# Reading a Helical Surface: Rounds of Substitution on a MazG-Domain Binder

A phenylalanine sits exposed on this target's surface, an aromatic ring close to a loop that carries two aspartates. Beyond it the site runs along helices: first a patch of leucine and alanine, then a stretch rich in glutamate and aspartate with lysines mixed in, and finally a pair of tyrosines. A binder here has to satisfy greasy and charged neighbors side by side.

The target is the NTP pyrophosphohydrolase MazG putative catalytic core domain-containing protein. MazG-type enzymes hydrolyze nucleoside triphosphates. The binder is a small helical protein of 82 residues. All structures and outcomes here are computed; nothing has been measured in a laboratory.

Target sequence: MIGKELLEFIERENKRLNEHFHKDDSKKEVALLRLAKLTEEVGEVSDELLKSFYYARKHKLEKGNNLDIEIADVIIVTLLLAKNMNVDIDKALREKIKNIEAREY

Starting binder sequence: DEALDILNAIIDDLETAIKEHPGNKILRSNAEGSLVLERAVRSVYLEIKDTMSPSAAKRLVAILKRSRKTAQRLVKLIIEHN

This is the structural model for those sequences.
């Protein structure tokens, strides 16, 4: 479900972060830091989203927006948290998508 | 305990915002979601803080300071437009 390139980046980045910043950190410490980072990034998505609603008519004076970047940050940190906790995210997504597709509204 | 102080301050800011603006449904929805997450961070921190490395604690404080600024900015934005 998740592209192979993204999963390979997450593996490399997780290893790089652990070597440079988490050398002496336990699994629980890393999980706490990534959970805290996730809450920060969700706040940034919320801020950018609501700015887009409130300032939509002023948008023509601004080039680009940060919503796409902040959404990407949430995805990346979530995948890093999953990697730290040894979650098989591809399997989990396949199972979740199957359950969602079976729903009746 | 600087991390705990910031965590408690974030939670207090959000709870105060809800209490001071009781009719603001958008504020309530956003603040209640944030409270779930911040209380979870606090719970995990309280569980592991006695064995936490100084460098991990310093990085957590930096994250929490940024989170507080973002939360304050978001609350202000919602109040000003609702």
């Amino acid at each position: 479900m998740i592209g192979k390139e993204l999963l390979e980046f997450i593996e490399r980045e997780n290893k790089r972060l652990n070597e440079h910043f988490h050398k002496d950190d336990s699994k629980k410490e890393v999980a706490l830091l990534r959970l805290a980072k996730l809450t920060e990034e969700v706040g940034e998505v919320s801020d950018e989203l609501l700015k887009s609603f409130y300032y939509a008519r002023k948008h023509k004076l601004e080039k680009g927006n940060n919503l796409d970047i902040e959404i990407a940050d949430v995805i990346i940190v979530t995948l890093l948290l999953a990697k730290n906790m040894n979650v098989d995210i591809d399997k989990a997504l396949r199972e979740k998508i199957k359950n969602i597709e079976a729903r009746e509204y | 305990d600087e991390a705990l102080d910031i965590l408690n301050a974030i939670i207090d800011d959000l709870e105060t915002a809800i209490k001071e603006h009781p009719g603001n449904k958008i504020l309530r929805s956003n603040a209640e979601g944030s409270l779930v997450l911040e209380r979870a961070v606090r719970s995990v921190y309280l569980e592991i803080k006695d064995t936490m490395s100084p460098s991990a604690a310093k990085r957590l404080v930096a994250i929490l300071k940024r989170s507080r600024k973002t939360a304050q900015r978001l609350v202000k934005l919602i109040i000003e437009h609702n």

The phenylalanine is the target's Phe21, and the aspartates are Asp24 and Asp25. The binder meets the site mainly with its helices 2 and 3 and the loop joining them. Helix 2 lays Val41, Val44, Tyr45 and Ile48 along the target's leucine and alanine patch. Helix 3 runs from Arg59, against Phe21, to Leu77 and His81, near Tyr54 and Tyr55. Each round below is compared with the current lead, which changes only when a substitution is kept.

## Arginine 66 to glutamine

This helix 3 substitution leaves predicted binding about level, and the current lead stays. The binder's Arg66 pairs with the target's Glu40 but also sits near the like-charged Lys37. Gln66 still rests on Glu40 without the salt bridge. Losing an attraction and a repulsion together may roughly cancel out.

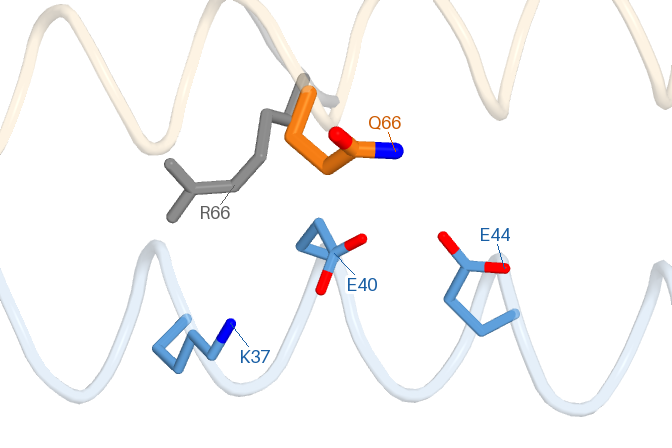
Binder arginine 66 to glutamine, with target Lys37, Glu40 and Glu44; the old side chain is gray, the new one orange and the target's residues blue. In every panel, a dashed line is a polar contact in that particular model; the text follows the consensus of the predictions, so the two can differ.

## Asparagine 30 to histidine

On helix 2, this substitution makes no real difference to the modelled interface, so the lead is unchanged. Asn30 only grazes the target's Ser46 and Leu50, and His30 finds no lasting partner either. With so little contact before or after, a flat result is unsurprising.

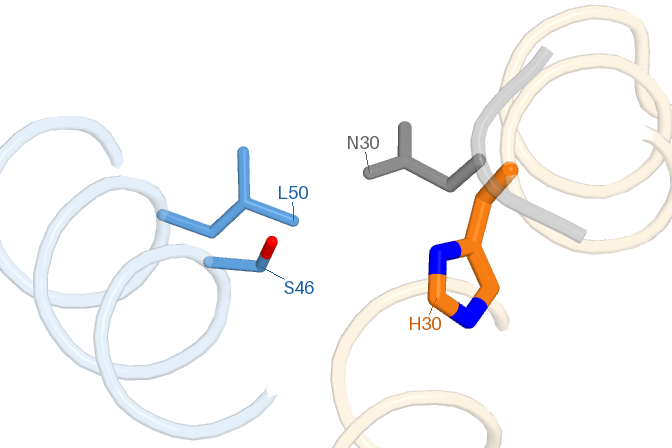
Binder asparagine 30 to histidine, with target Ser46 and Leu50.

## Leucine 77 to lysine

Near the end of helix 3, this substitution is predicted to diminish binding and is dropped. Leu77 nestles among the target's Leu50, Lys51, Tyr54 and Tyr55. The lysine variant has no reliably modelled placement, so its contacts can't be read. A likely reason is that a charged side chain suits this largely nonpolar pocket poorly, with the target's own Lys51 alongside.

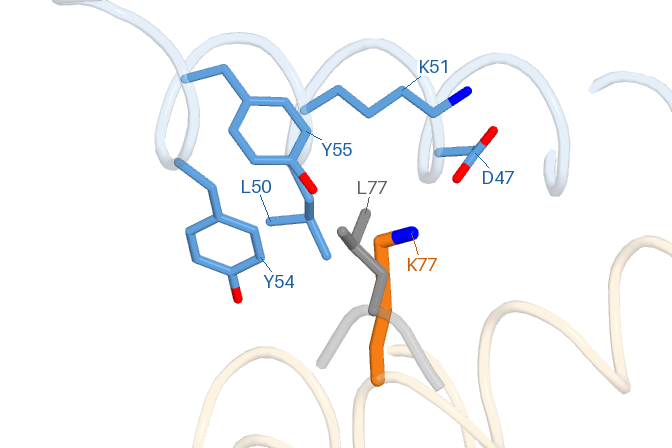
Binder leucine 77 to lysine, laid onto the earlier design's pose, with target Asp47, Leu50, Lys51, Tyr54 and Tyr55.

## Arginine 59 to leucine

The modelled interface improves with this helix 3 substitution, which becomes the current lead. Arg59 touches only Phe21; Leu59 covers both Phe21 and Leu33, a nonpolar match that probably helps. Elsewhere, the binder's Asn24 now hydrogen-bonds to Tyr54 and its Leu27 reaches Leu50 and Tyr54, while the salt bridge between the binder's Glu47 and the target's Lys28 disappears.

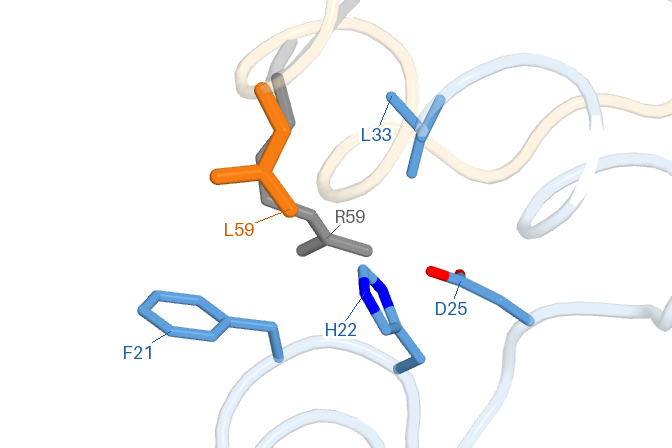
Binder arginine 59 to leucine, with target Phe21, His22, Asp25 and Leu33.

## Serine 34 to methionine

Predicted binding barely moves with this helix 2 substitution, and the lead stands. Neither Ser34 nor Met34 holds any steady contact with the target. A larger, greasier side chain has little to offer where it meets nothing.

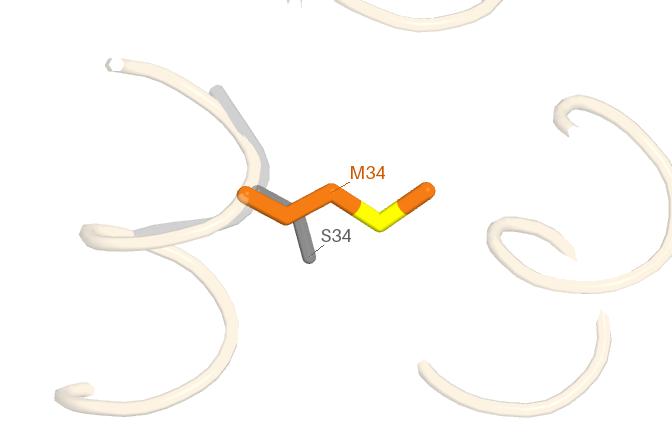
Binder serine 34 to methionine, with no target residue close enough to be drawn.

## Threonine 70 to isoleucine

This helix 3 substitution is predicted to boost binding, and it is carried forward. Thr70 rests on the target's Gly43 and hydrogen-bonds to Glu44. Ile70 gives up that bond but lies against Glu40, Gly43 and Glu44. The larger nonpolar surface seems to be worth more than the single polar contact, even beside glutamates.

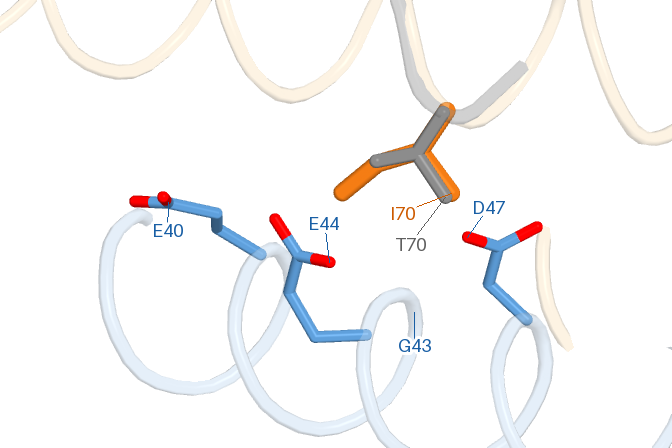
Binder threonine 70 to isoleucine, with target Glu40, Gly43, Glu44 and Asp47.

## Valine 41 to leucine

Here, on helix 2, the modelled interface deteriorates, and Val41 is retained. The valine sits on the target's Leu35 and Ala36; Leu41 keeps both and adds Leu32. Yet the neighboring binder residues Leu37 and Glu38 lose their packing against Thr39. The extra bulk may cost more around it than it gains locally.

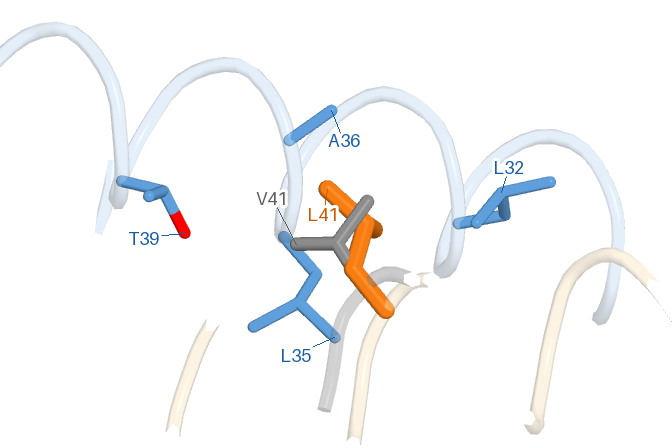
Binder valine 41 to leucine, with target Leu32, Leu35, Ala36 and Thr39.

## Leucine 59 to lysine

A second substitution at this position improves the modelled interface again and becomes the lead. Lys59 keeps the packing on Phe21 and Leu33, and adds a salt bridge with Asp25 and a hydrogen bond to the backbone of Phe21. Lysine plausibly works because its carbon chain suits the greasy surface while its charge suits the aspartate. The original arginine was also positive, but its modelled contacts included neither Asp25 nor Leu33. One cost appears: the binder's Ser53 loses its hydrogen bond to Asp25.

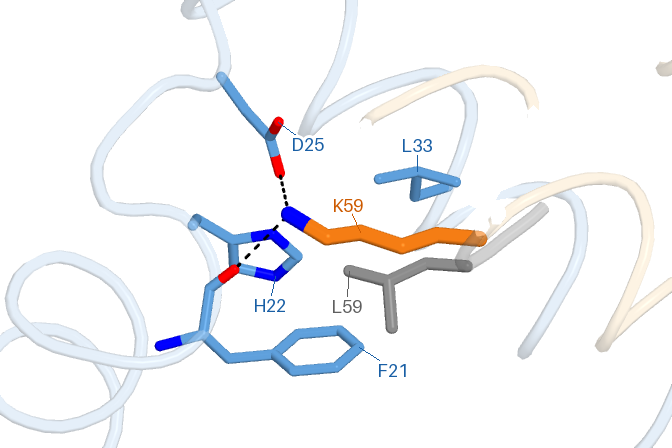
Binder leucine 59 to lysine, with target Phe21, His22, Asp25 and Leu33.

## Proline 54 to lysine

At the start of helix 3, this substitution has next to no predicted effect, and the lead is kept. Neither Pro54 nor Lys54 has a steady partner on the target. The binder's Val44 does lose its packing on Leu35, evidently without much consequence.

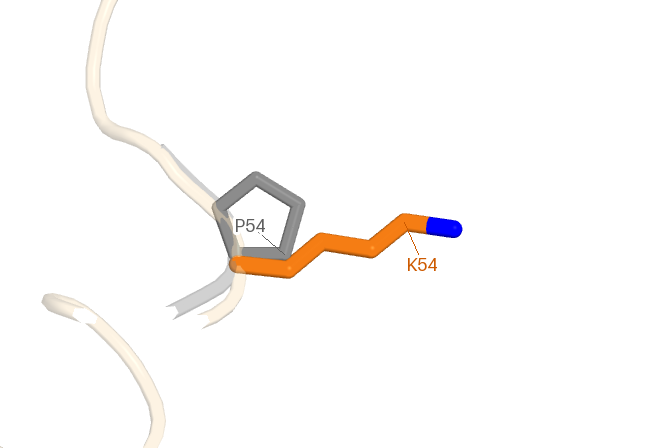
Binder proline 54 to lysine, with no target residue close enough to be drawn.

## Isoleucine 48 to leucine

The prediction is essentially unchanged by this helix 2 substitution, so Ile48 stays. The isoleucine packs against the target's Lys28, Glu29 and Leu32; Leu48 keeps Lys28 and Leu32 but lets go of Glu29. The two side chains are similar in size and equally nonpolar, which fits the small effect.

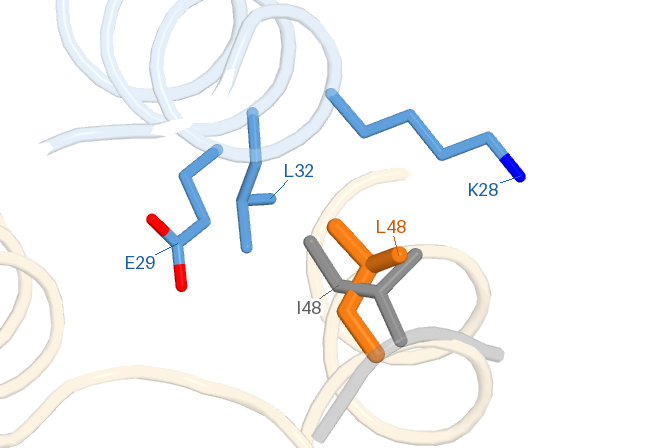
Binder isoleucine 48 to leucine, with target Lys28, Glu29 and Leu32.

## Valine 44 to leucine

Also on helix 2, this substitution comes out level with the lead and is not carried forward. Val44 touches the target's Leu32 and Leu35, whereas Leu44 holds only Leu32. A longer side chain does not automatically mean more contact, and here the nonpolar character is preserved either way.

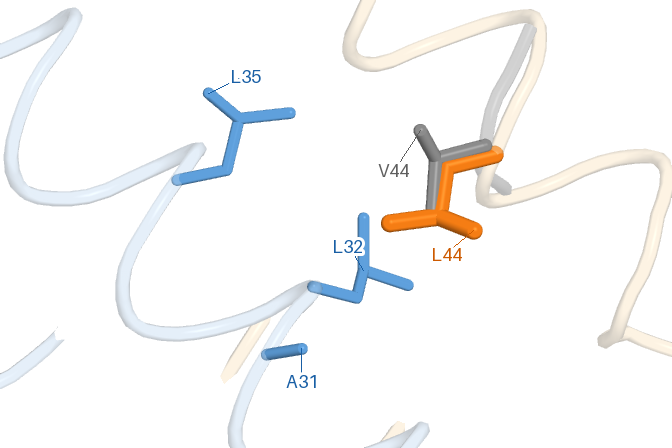
Binder valine 44 to leucine, with target Ala31, Leu32 and Leu35.

## Leucine 27 to valine with arginine 66 to tryptophan

Together, these substitutions on helices 2 and 3 are predicted to diminish binding severely, and both are dropped. Leu27 packs on the target's Leu50 and Tyr54; the smaller Val27 holds neither. Trp66 hydrogen-bonds to Glu40 and Glu44 but cannot replace arginine's positive charge. The binder's Asn24 and Asn30 also lose their hydrogen bonds to Tyr54 and Ser46. The damage can't be assigned to either substitution alone.

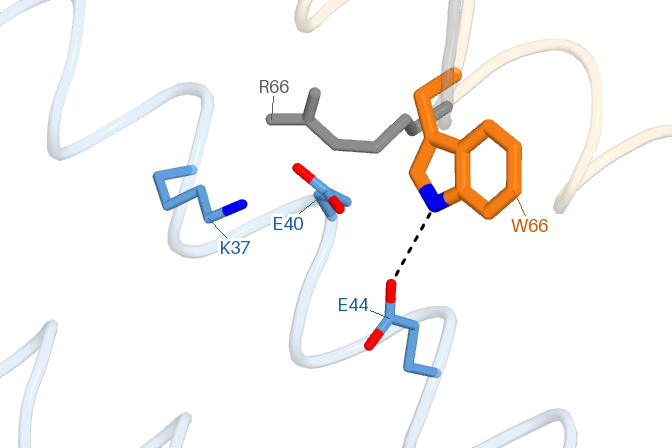
Binder arginine 66 to tryptophan, from the round that also changes leucine 27 to valine, with target Lys37, Glu40 and Glu44.

## Serine 67 to lysine

On helix 3, this substitution makes the modelled interface deteriorate, and Ser67 remains. The serine scarcely meets Glu40, while Lys67 packs on it and hydrogen-bonds to Thr39. Those local gains don't explain the result. Contacts do vanish elsewhere: Asn24 and Leu27 of the binder let go of Tyr54, and Leu27 also leaves Leu50.

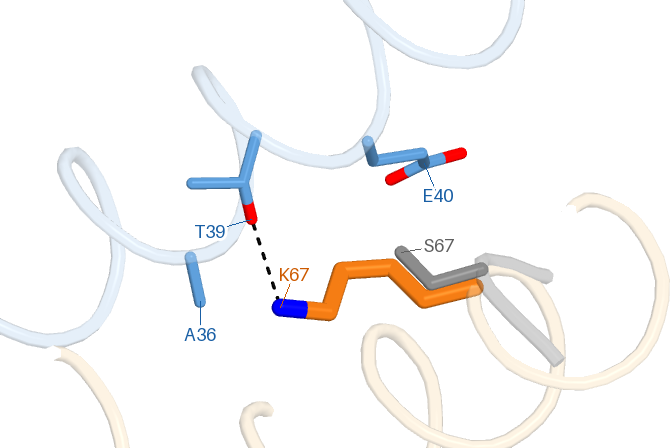
Binder serine 67 to lysine, with target Ala36, Thr39 and Glu40.

## Alanine 56 to glycine with isoleucine 63 to aspartate

This helix 3 pair brings a large predicted loss of binding, and the lead is untouched. Ala56 gives up its packing on Glu29 when it becomes glycine. Ile63 packs on the target's Leu33, Ala36 and Lys37, but Asp63 only brushes its surroundings. A negative charge beside nonpolar residues and Glu40 is a plausible contributor, though the pair leaves the individual shares unknown.

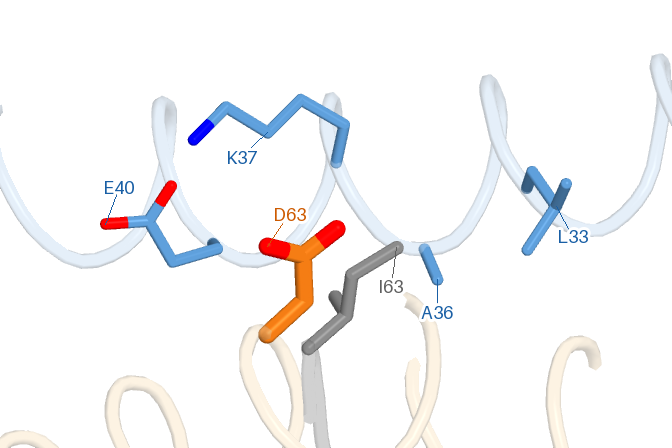
Binder isoleucine 63 to aspartate, from the round that also changes alanine 56 to glycine, with target Leu33, Ala36, Lys37 and Glu40.

## Asparagine 30 to aspartate with serine 53 to asparagine

The modelled interface improves with this pair, one on helix 2 and one in the connecting loop, and both are carried forward. Asp30 keeps the hydrogen bond to Ser46 that Asn30 makes in the lead. Ser53 offers only a backbone hydrogen bond to Glu29. Asn53 retains it, while its side chain adds hydrogen bonds to Asp25, Glu29 and the backbone of Asp24. The new contacts are at position 53, but the two substitutions were never separated, so the credit stays shared.

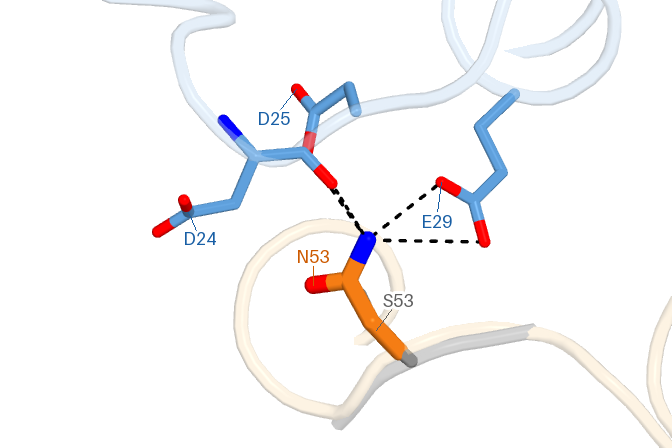
Binder serine 53 to asparagine, from the round that also changes asparagine 30 to aspartate, with target Asp24, Asp25 and Glu29.

## Leucine 77 to phenylalanine

This helix 3 substitution is predicted to weaken binding, and Leu77 is kept. The leucine rests on Leu50 and Tyr55; Phe77 holds Leu50, Lys51 and Tyr54 but loses Tyr55. Asn24 and Leu27 of the binder also drop their contacts with the target. The bulkier ring may fit only by disturbing its surroundings.

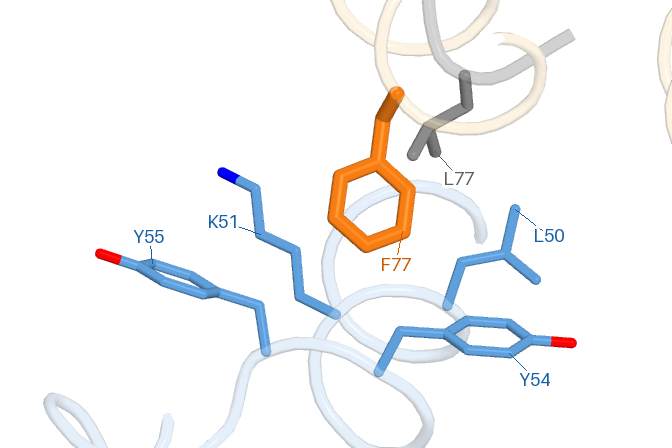
Binder leucine 77 to phenylalanine, with target Leu50, Lys51, Tyr54 and Tyr55.

## Arginine 73 to asparagine

Predicted binding holds about steady with this helix 3 substitution, and the lead does not change. Arg73 forms salt bridges with the target's Glu44 and Asp47 but lies near the like-charged Lys51. Asn73 merely skims Asp47. As with Arg66, lost attraction may be offset by relief from repulsion.

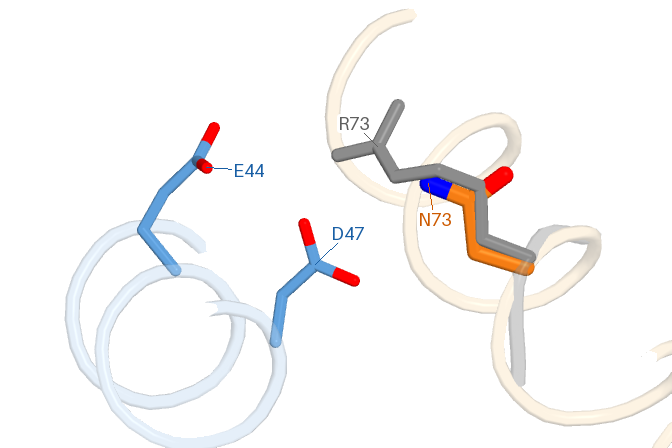
Binder arginine 73 to asparagine, with target Glu44 and Asp47.

## The best design

The best design is the lead carrying lysine 59, isoleucine 70, aspartate 30 and asparagine 53. It is predicted to bind far better than the starting design, though whether it truly binds is unknown.

Final binder sequence: DEALDILNAIIDDLETAIKEHPGNKILRSDAEGSLVLERAVRSVYLEIKDTMNPSAAKKLVAILKRSRKIAQRLVKLIIEHN

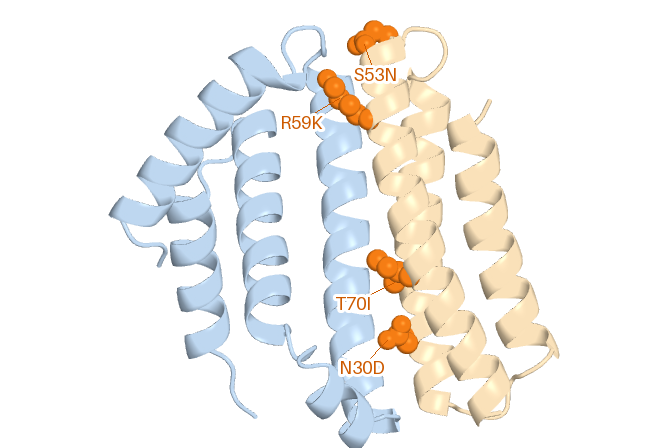
The whole final complex, with the target in pale blue, the binder in pale orange and the side chains that differ from the start as orange spheres.

## What this target wants from a binder

The predictions favor a nonpolar core flanked by well-placed polar contacts. Beside Phe21, position 59 does best with a side chain that is both greasy and positive: leucine improves on arginine, and lysine improves on leucine by also engaging Asp25. At position 70, isoleucine's nonpolar surface is favored over threonine's hydrogen bond.

Along the leucine and alanine patch, the valine at position 41 is preferred to leucine, while positions 44 and 48 accept either of the nonpolar side chains modelled there. Near Leu50 and the tyrosines, position 77 favors leucine over both lysine and phenylalanine, so charge and extra bulk are both best avoided. In the loop, asparagine 53 looks promising for its hydrogen bonds around Asp24, Asp25 and Glu29, with the caution that it arrived together with aspartate 30.

Charge alone is a weaker guide. Arginines 66 and 73 can each become a neutral polar residue at little predicted cost, and lysine at position 67 hurts despite new contacts with the target. Positions 34 and 54, which touch nothing, offer little leverage. The heaviest predicted losses come from two pairs: smaller leucine 27 with tryptophan 66, and glycine 56 with aspartate 63. Neither pair reveals its main culprit, but keeping leucine 27, arginine 66, alanine 56 and isoleucine 63 together is the safer reading.